Side-chain swaps in a minibinder against a Tsukamurella UPF0102 protein

The starting design is a 65-residue minibinder that lays its sixth strand alongside a strand of its target, the UPF0102 protein SAMN04489765_1900 from Tsukamurella, and reaches across to a neighbouring helix. All structures and binding outcomes described here are computed, not measured.

Target sequence: MGNNETGRAGEDVVCDFLTDRGWTVLERNWRFSGGGLRGELDVIARAPDGLLAIVEVKTRTGRAFGSGFEAVTPRKVAQLRALTSRWLAETEGAFARVRIDVASVFTPPGGPVTLEYRAGVA

Starting design: MEKYKVAVTLKKQEYPFEIPKDQTRDIEFTITAADGSTGLVEFFAKERTADVTLEDGVIFRTALN

Modelled complex:
């Protein structure tokens, strides 16, 4: 319950960030399981210029394991691409440009919420 | 008048900036770090948030209230 609430709060921060900048959030927490593929796409959004972004959201409330930005592993990128292909197959519309982004949200108790957004990690 | 004194850090380079606490309009301005790299600050007055876009395309958002 607490981890889901913390993760949802972080996703809310990311979605507000995107919508403030004119993006459209198309999906949140899209899950798929089938054919040996299983996982979740945290946020799927479209930029004002039509770019589709799959945004992996990482939320931290403490400083455990350091304070730096963590890269997305090649294994995770492959998973995200496979899930994205399944989402695209189930969705009406065409997206000529697709990108994977990463958002790191830091929500320290009593301190300001901050976001670090990195476009095009893949 | 008092100011928000803010900094974001990327790869051990600090990007400090200030915004007056009584700022009532959206503003944007360029900041330059000690190493000469630059960033764009966008302050959203209604939301009381600042977005900092750095040269490598990383964007930071922080709440200022």

Binder residues Ile59, Arg61 and Ala63 form backbone hydrogen bonds with target Tyr117, Leu115 and Val113, respectively, while binder Val58 and Phe60 rest against target Glu116. On the target helix, Phe17 is covered by binder Asp51, Ile59 and Arg61. Salt bridges link target Asp20 to binder Arg61, and target Arg21 to binder Glu42 and Asp51. This design is the initial running best, and each candidate makes one swap in the running best of the moment.

1. Glu42→Gln neutralizes a residue in the binder's fourth strand that forms a salt bridge with target Arg21. The predicted outcome for engagement of the target is essentially no change. Gln42 hydrogen-bonds to the same arginine, which suggests that a neutral polar partner suffices here. The swap is not carried forward.

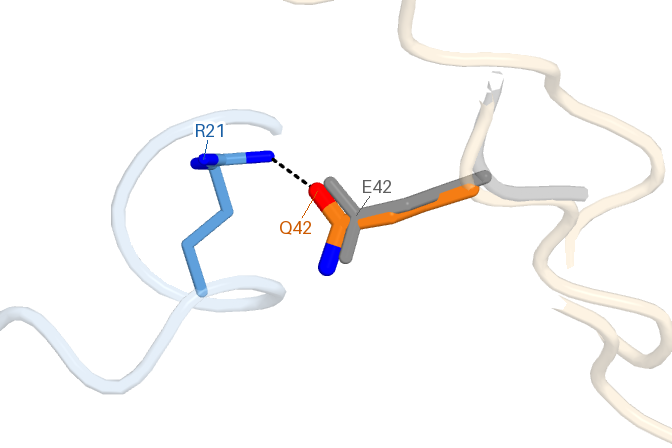
Glu42→Gln beside target Arg21, with the old side chain in gray, the new one in orange and the target's residues in blue. These views use one predicted model apiece and draw its polar contacts as dashes; a bond that most other predictions lack is treated as absent in the text.

2. Ile59→Leu rearranges a sixth-strand side chain that lies against target Phe17. This binder is predicted to hold the target more loosely, and the swap is dropped. No reliable pose emerges to show the new contacts. Since the two residues are isomers, shape or the strand preference of β-branched isoleucine probably matters.

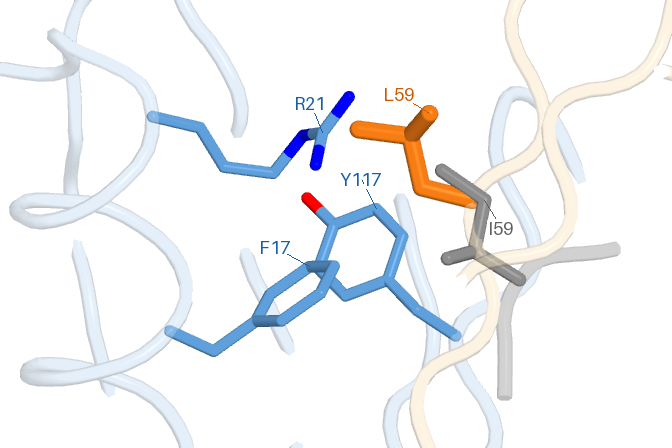
Ile59→Leu with target Phe17, Arg21 and Tyr117.

3. Arg61→Met replaces the sixth-strand arginine that touches target Phe17 and Leu115 and pairs with Asp20. Predicted affinity is compromised, so Arg61 stays. The candidate cannot be placed with confidence, but methionine is long and flexible without being charged, making the missing salt bridge a likely cause.

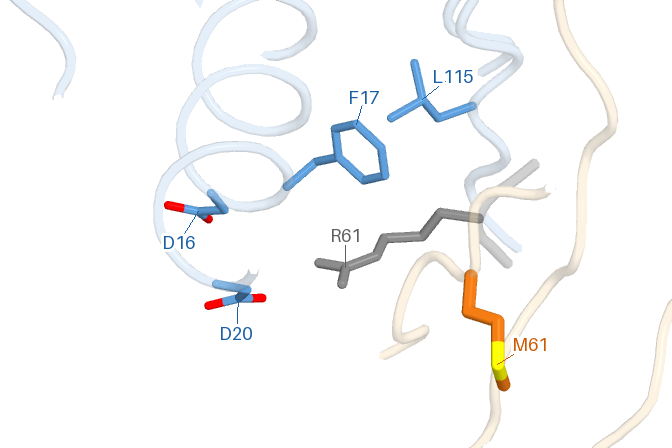
Arg61→Met laid onto the earlier design's pose, with target Asp16, Phe17, Asp20 and Leu115.

4. Ile59→Phe puts an aromatic ring where isoleucine meets target Phe17, at the backbone link to Tyr117. As modelled, the swap appears to impair binding, and it is not kept. The bound arrangement is uncertain. Aromatic rings often pack well together, but this space may suit only a more compact side chain.

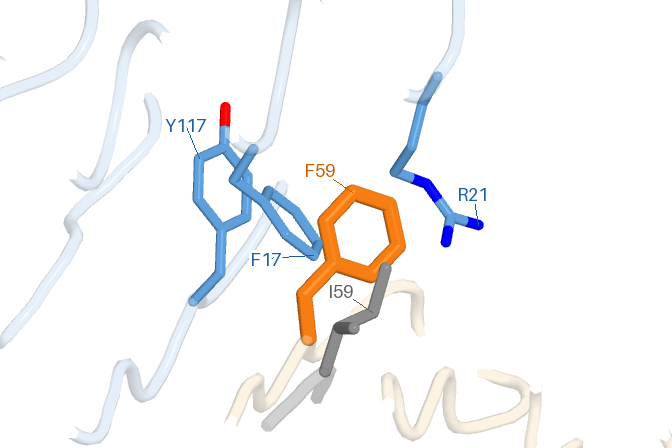
Ile59→Phe with target Phe17, Arg21 and Tyr117.

5. Thr62→Trp enlarges a sixth-strand residue that only grazes target Pro112, Val113 and Thr114. Next to the running best, the variant is predicted to bind about equally well. Trp62 settles against Pro112 and Thr114, while binder Val58 loses contact with target Glu116, so gain and loss may cancel. The starting design remains the running best.

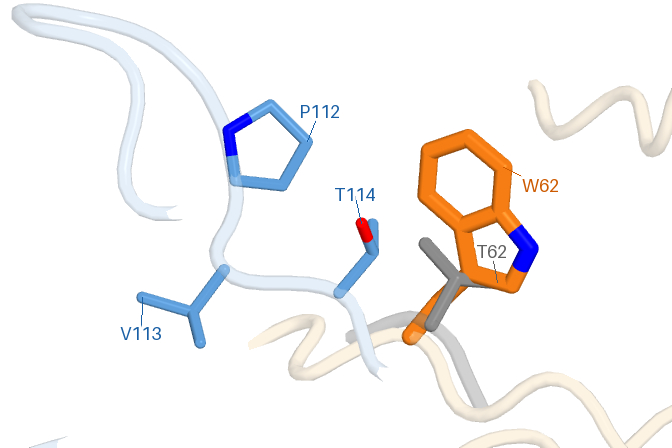
Thr62→Trp with target Pro112, Val113 and Thr114.

6. Ile59→Trp brings the largest side chain to the position that rests on target Phe17. The computed comparison with the running best comes out worse, and isoleucine is retained. Although there is no dependable pose, the results for leucine, phenylalanine and tryptophan together suggest that hydrophobicity is not enough, and that a compact, β-branched residue suits this strand position.

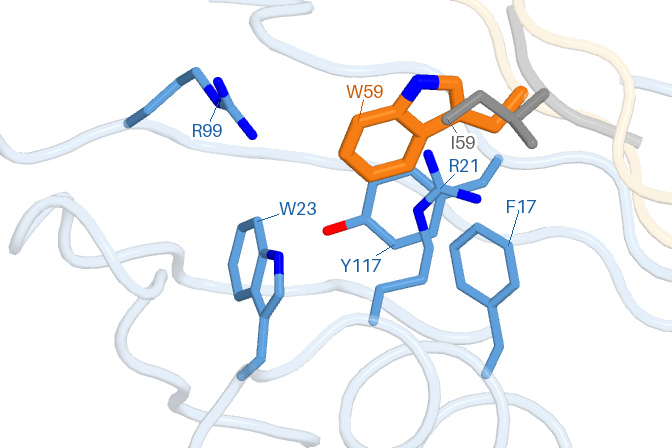
Ile59→Trp with target Phe17, Arg21, Trp23, Arg99 and Tyr117.

7. Leu10→His puts a polar ring in the binder's first strand, where leucine just brushes target Glu116 and Arg118. The predicted outcome for engagement is a large improvement, and this candidate becomes the running best. His10 itself makes only glancing contact with Arg118. Elsewhere, binder Glu47 now lies against target Asp20, and binder Thr62 against target Thr114. Histidine may suit the charged surroundings better, but the contacts do not explain so large a gain.

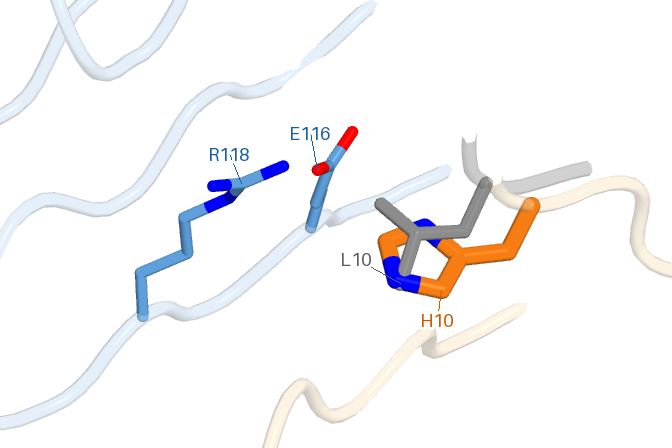
Leu10→His with target Glu116 and Arg118.

8. Asp51→Ile makes a hydrophobic residue of the fifth-strand aspartate that touches target Phe17 and pairs with Arg21. This binder is expected to hold the target far more loosely, and the swap is set aside. Its placement is unresolved. Isoleucine could in principle pack against Phe17, but it offers Arg21 no countercharge, which may account for the loss.

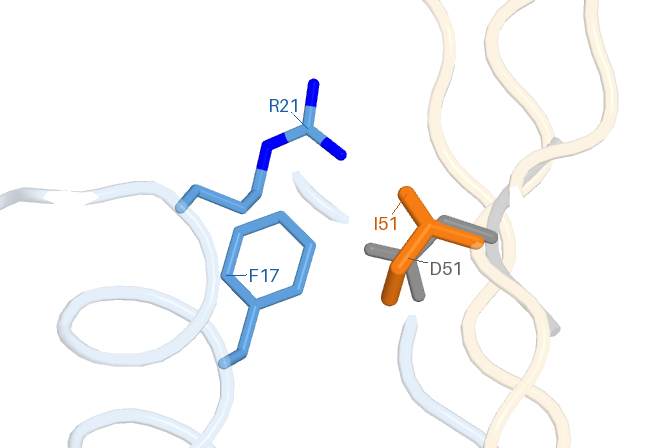
Asp51→Ile laid onto the earlier design's pose, with target Phe17 and Arg21.

9. Arg61→Leu shortens and neutralizes the side chain that lies across target Phe17 and Leu115 and forms a salt bridge with Asp20. Predicted affinity is severely compromised, and the running best is unchanged. No trustworthy pose is available. As with methionine, a nonpolar side chain seems unable to replace one that supplies both packing and positive charge.

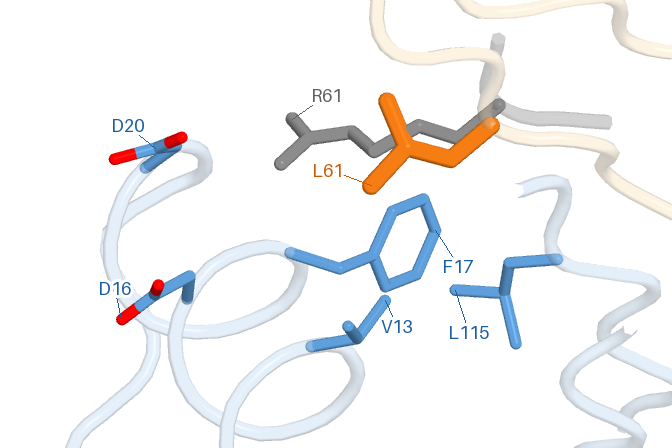
Arg61→Leu with target Val13, Asp16, Phe17, Asp20 and Leu115.

10. Asp51→Arg reverses the charge of the residue that sits on target Phe17 and bridges to Arg21. In the model, this appears to impair binding greatly, so Asp51 stays. The new contacts cannot be assigned, but a bulky cation would be expected to repel Arg21. Taken with the isoleucine result, this points to a need for a small acidic residue.

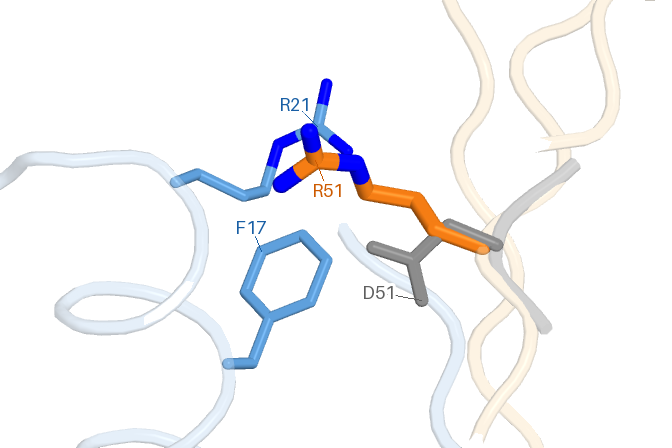
Asp51→Arg laid onto the earlier design's pose, with target Phe17 and Arg21.

11. Glu47→Lys reverses the charge of a binder loop residue that rests against target Asp20, another acid. Next to the running best, the variant is predicted to bind better, and Lys47 is carried forward with His10. Lysine keeps the packing against Asp20 and adds a salt bridge to it. Turning repulsion into attraction probably outweighs the accompanying loss of contact between binder Thr62 and target Thr114.

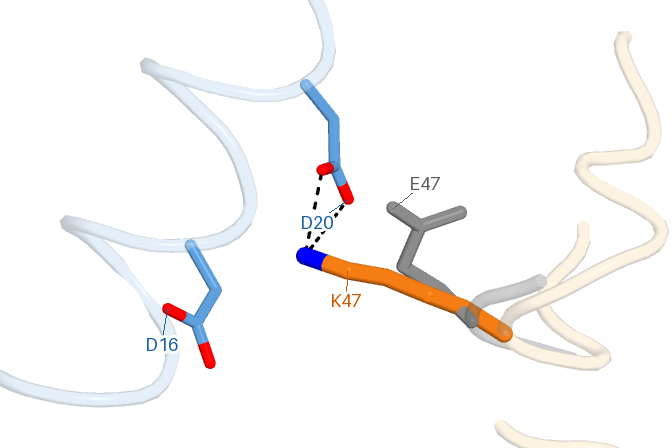
Glu47→Lys with target Asp16 and Asp20.

12. Ala63→Leu extends a sixth-strand residue whose only contact is a backbone hydrogen bond with target Val113. The computed comparison with the running best comes out far better, and Leu63 joins His10 and Lys47. Leucine preserves the hydrogen bond and nestles against target Val13 and Val113, while binder Thr62 gains contact with target Pro112 and Thr114. It likely covers a hydrophobic patch between helix and strand that alanine is too short to reach.

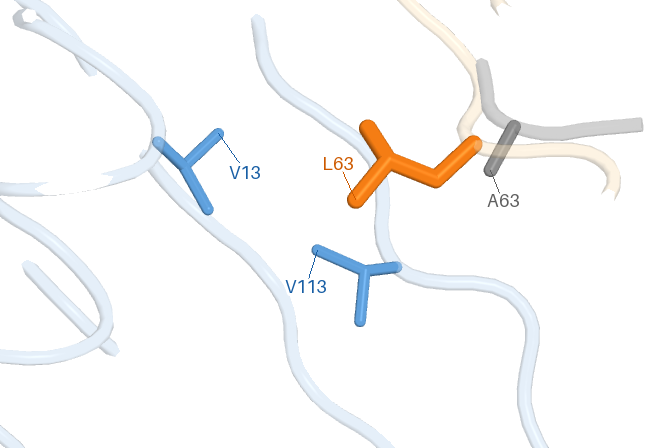
Ala63→Leu with target Val13 and Val113.

13. Lys47→Leu removes the charge from the loop residue that touches target Asp20 and forms a salt bridge with it. The predicted outcome for engagement is a large loss, and lysine is kept. The candidate has no well-defined pose. Losing the salt bridge may be only part of the cause, since earlier designs dock with glutamate here; a nonpolar side chain may also be poorly suited to this loop beside a carboxylate.

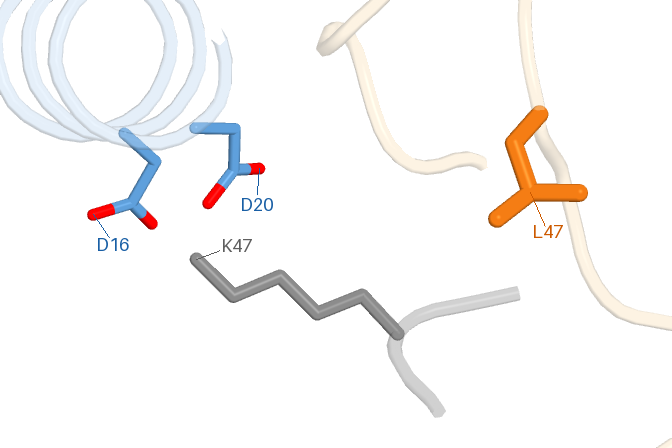
Lys47→Leu laid onto the earlier design's pose, with target Asp16 and Asp20.

14. Asp51→Arg returns in a binder that now carries Lys47 and Leu63, where the aspartate still contacts target Phe17 and Arg21. The candidate is predicted to bind far more loosely and is not adopted. Again its position on the target is uncertain. The gains elsewhere apparently cannot offset a like charge facing Arg21.

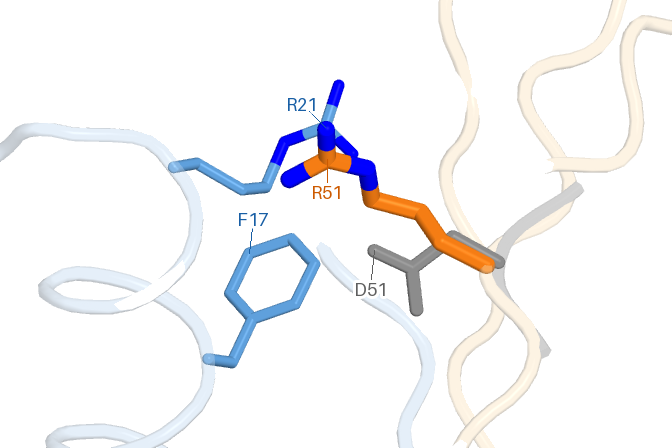
Asp51→Arg overlaid on the earlier design's pose, beside target Phe17 and Arg21.

15. Val58→Leu adds a carbon to the sixth-strand side chain that leans on target Glu116 and Arg118. Predicted affinity is reduced, so valine remains. Leu58 touches the same residues, leaving the result unexplained by contacts. One possibility is that β-branched valine better supports the strand.

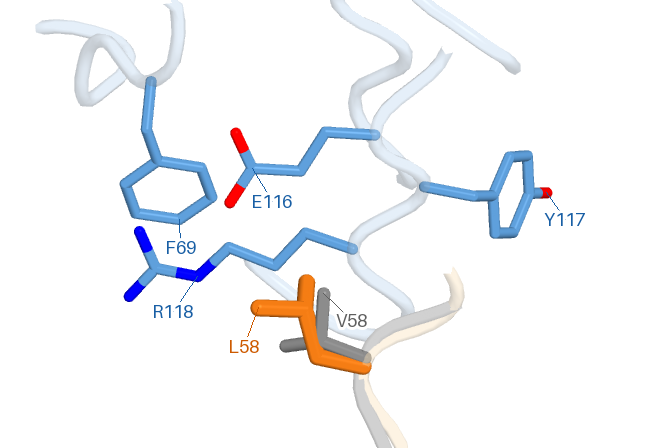
Val58→Leu with target Phe69, Glu116, Tyr117 and Arg118.

16. Leu63→Tyr places a phenol ring where leucine meets target Val13 and Val113. As modelled, the swap appears to weaken binding, and Leu63 is retained. Tyr63 keeps both contacts and the backbone hydrogen bond, but binder Thr62 parts from target Pro112. The larger, flatter side chain may fit the valines less well and shift this end of the strand.

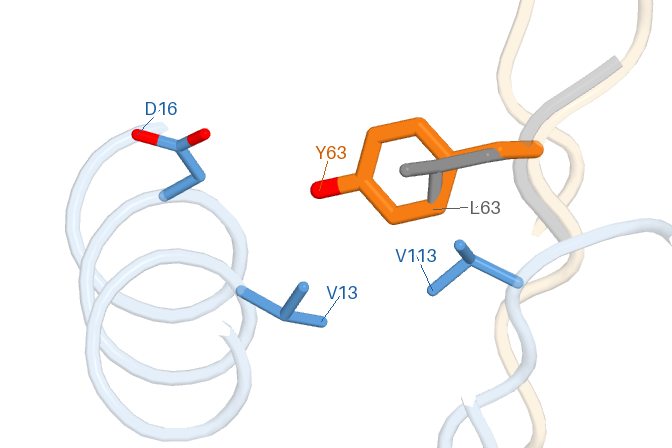
Leu63→Tyr with target Val13, Asp16 and Val113.

The best design overall is candidate 12, which combines Leu10→His, Glu47→Lys and Ala63→Leu. It is predicted to bind far better than the starting design, and its interface is modelled with confidence.

Final design: MEKYKVAVTHKKQEYPFEIPKDQTRDIEFTITAADGSTGLVEFFAKKRTADVTLEDGVIFRTLLN

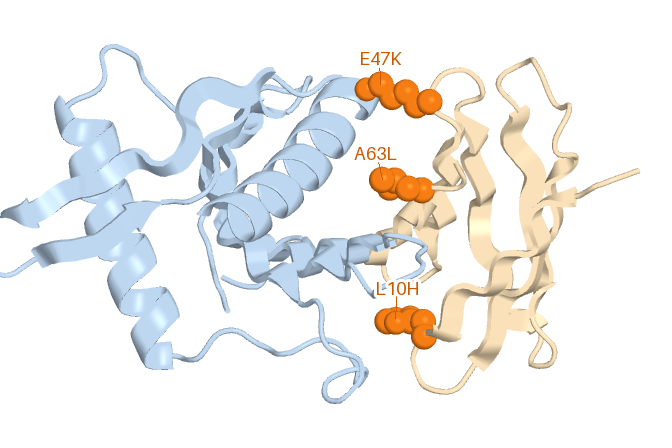
The whole final complex, with the target in pale blue, the binder in pale orange and the side chains that differ from the start as orange spheres.

For this target, the predictions favor a binder strand whose positions 59, 61 and 63 pair through the backbone with target Tyr117, Leu115 and Val113. Along that strand they favor closely fitted aliphatic side chains: valine at 58, isoleucine at 59 against target Phe17, and leucine at 63 against target Val13 and Val113. Facing the helix, they favor complementary charges, with binder Lys47 and Arg61 at target Asp20 and binder Asp51 at target Arg21. Histidine is strongly preferred to leucine at binder position 10, for unclear reasons, while position 42 tolerates glutamine and position 62 tolerates tryptophan.

The binder changes to avoid, on these predictions, are nonpolar replacements at 47, 51 and 61, like charges facing target Asp20 or Arg21, leucine in place of the β-branched residues at 58 and 59, and aromatic rings in place of Ile59 or Leu63.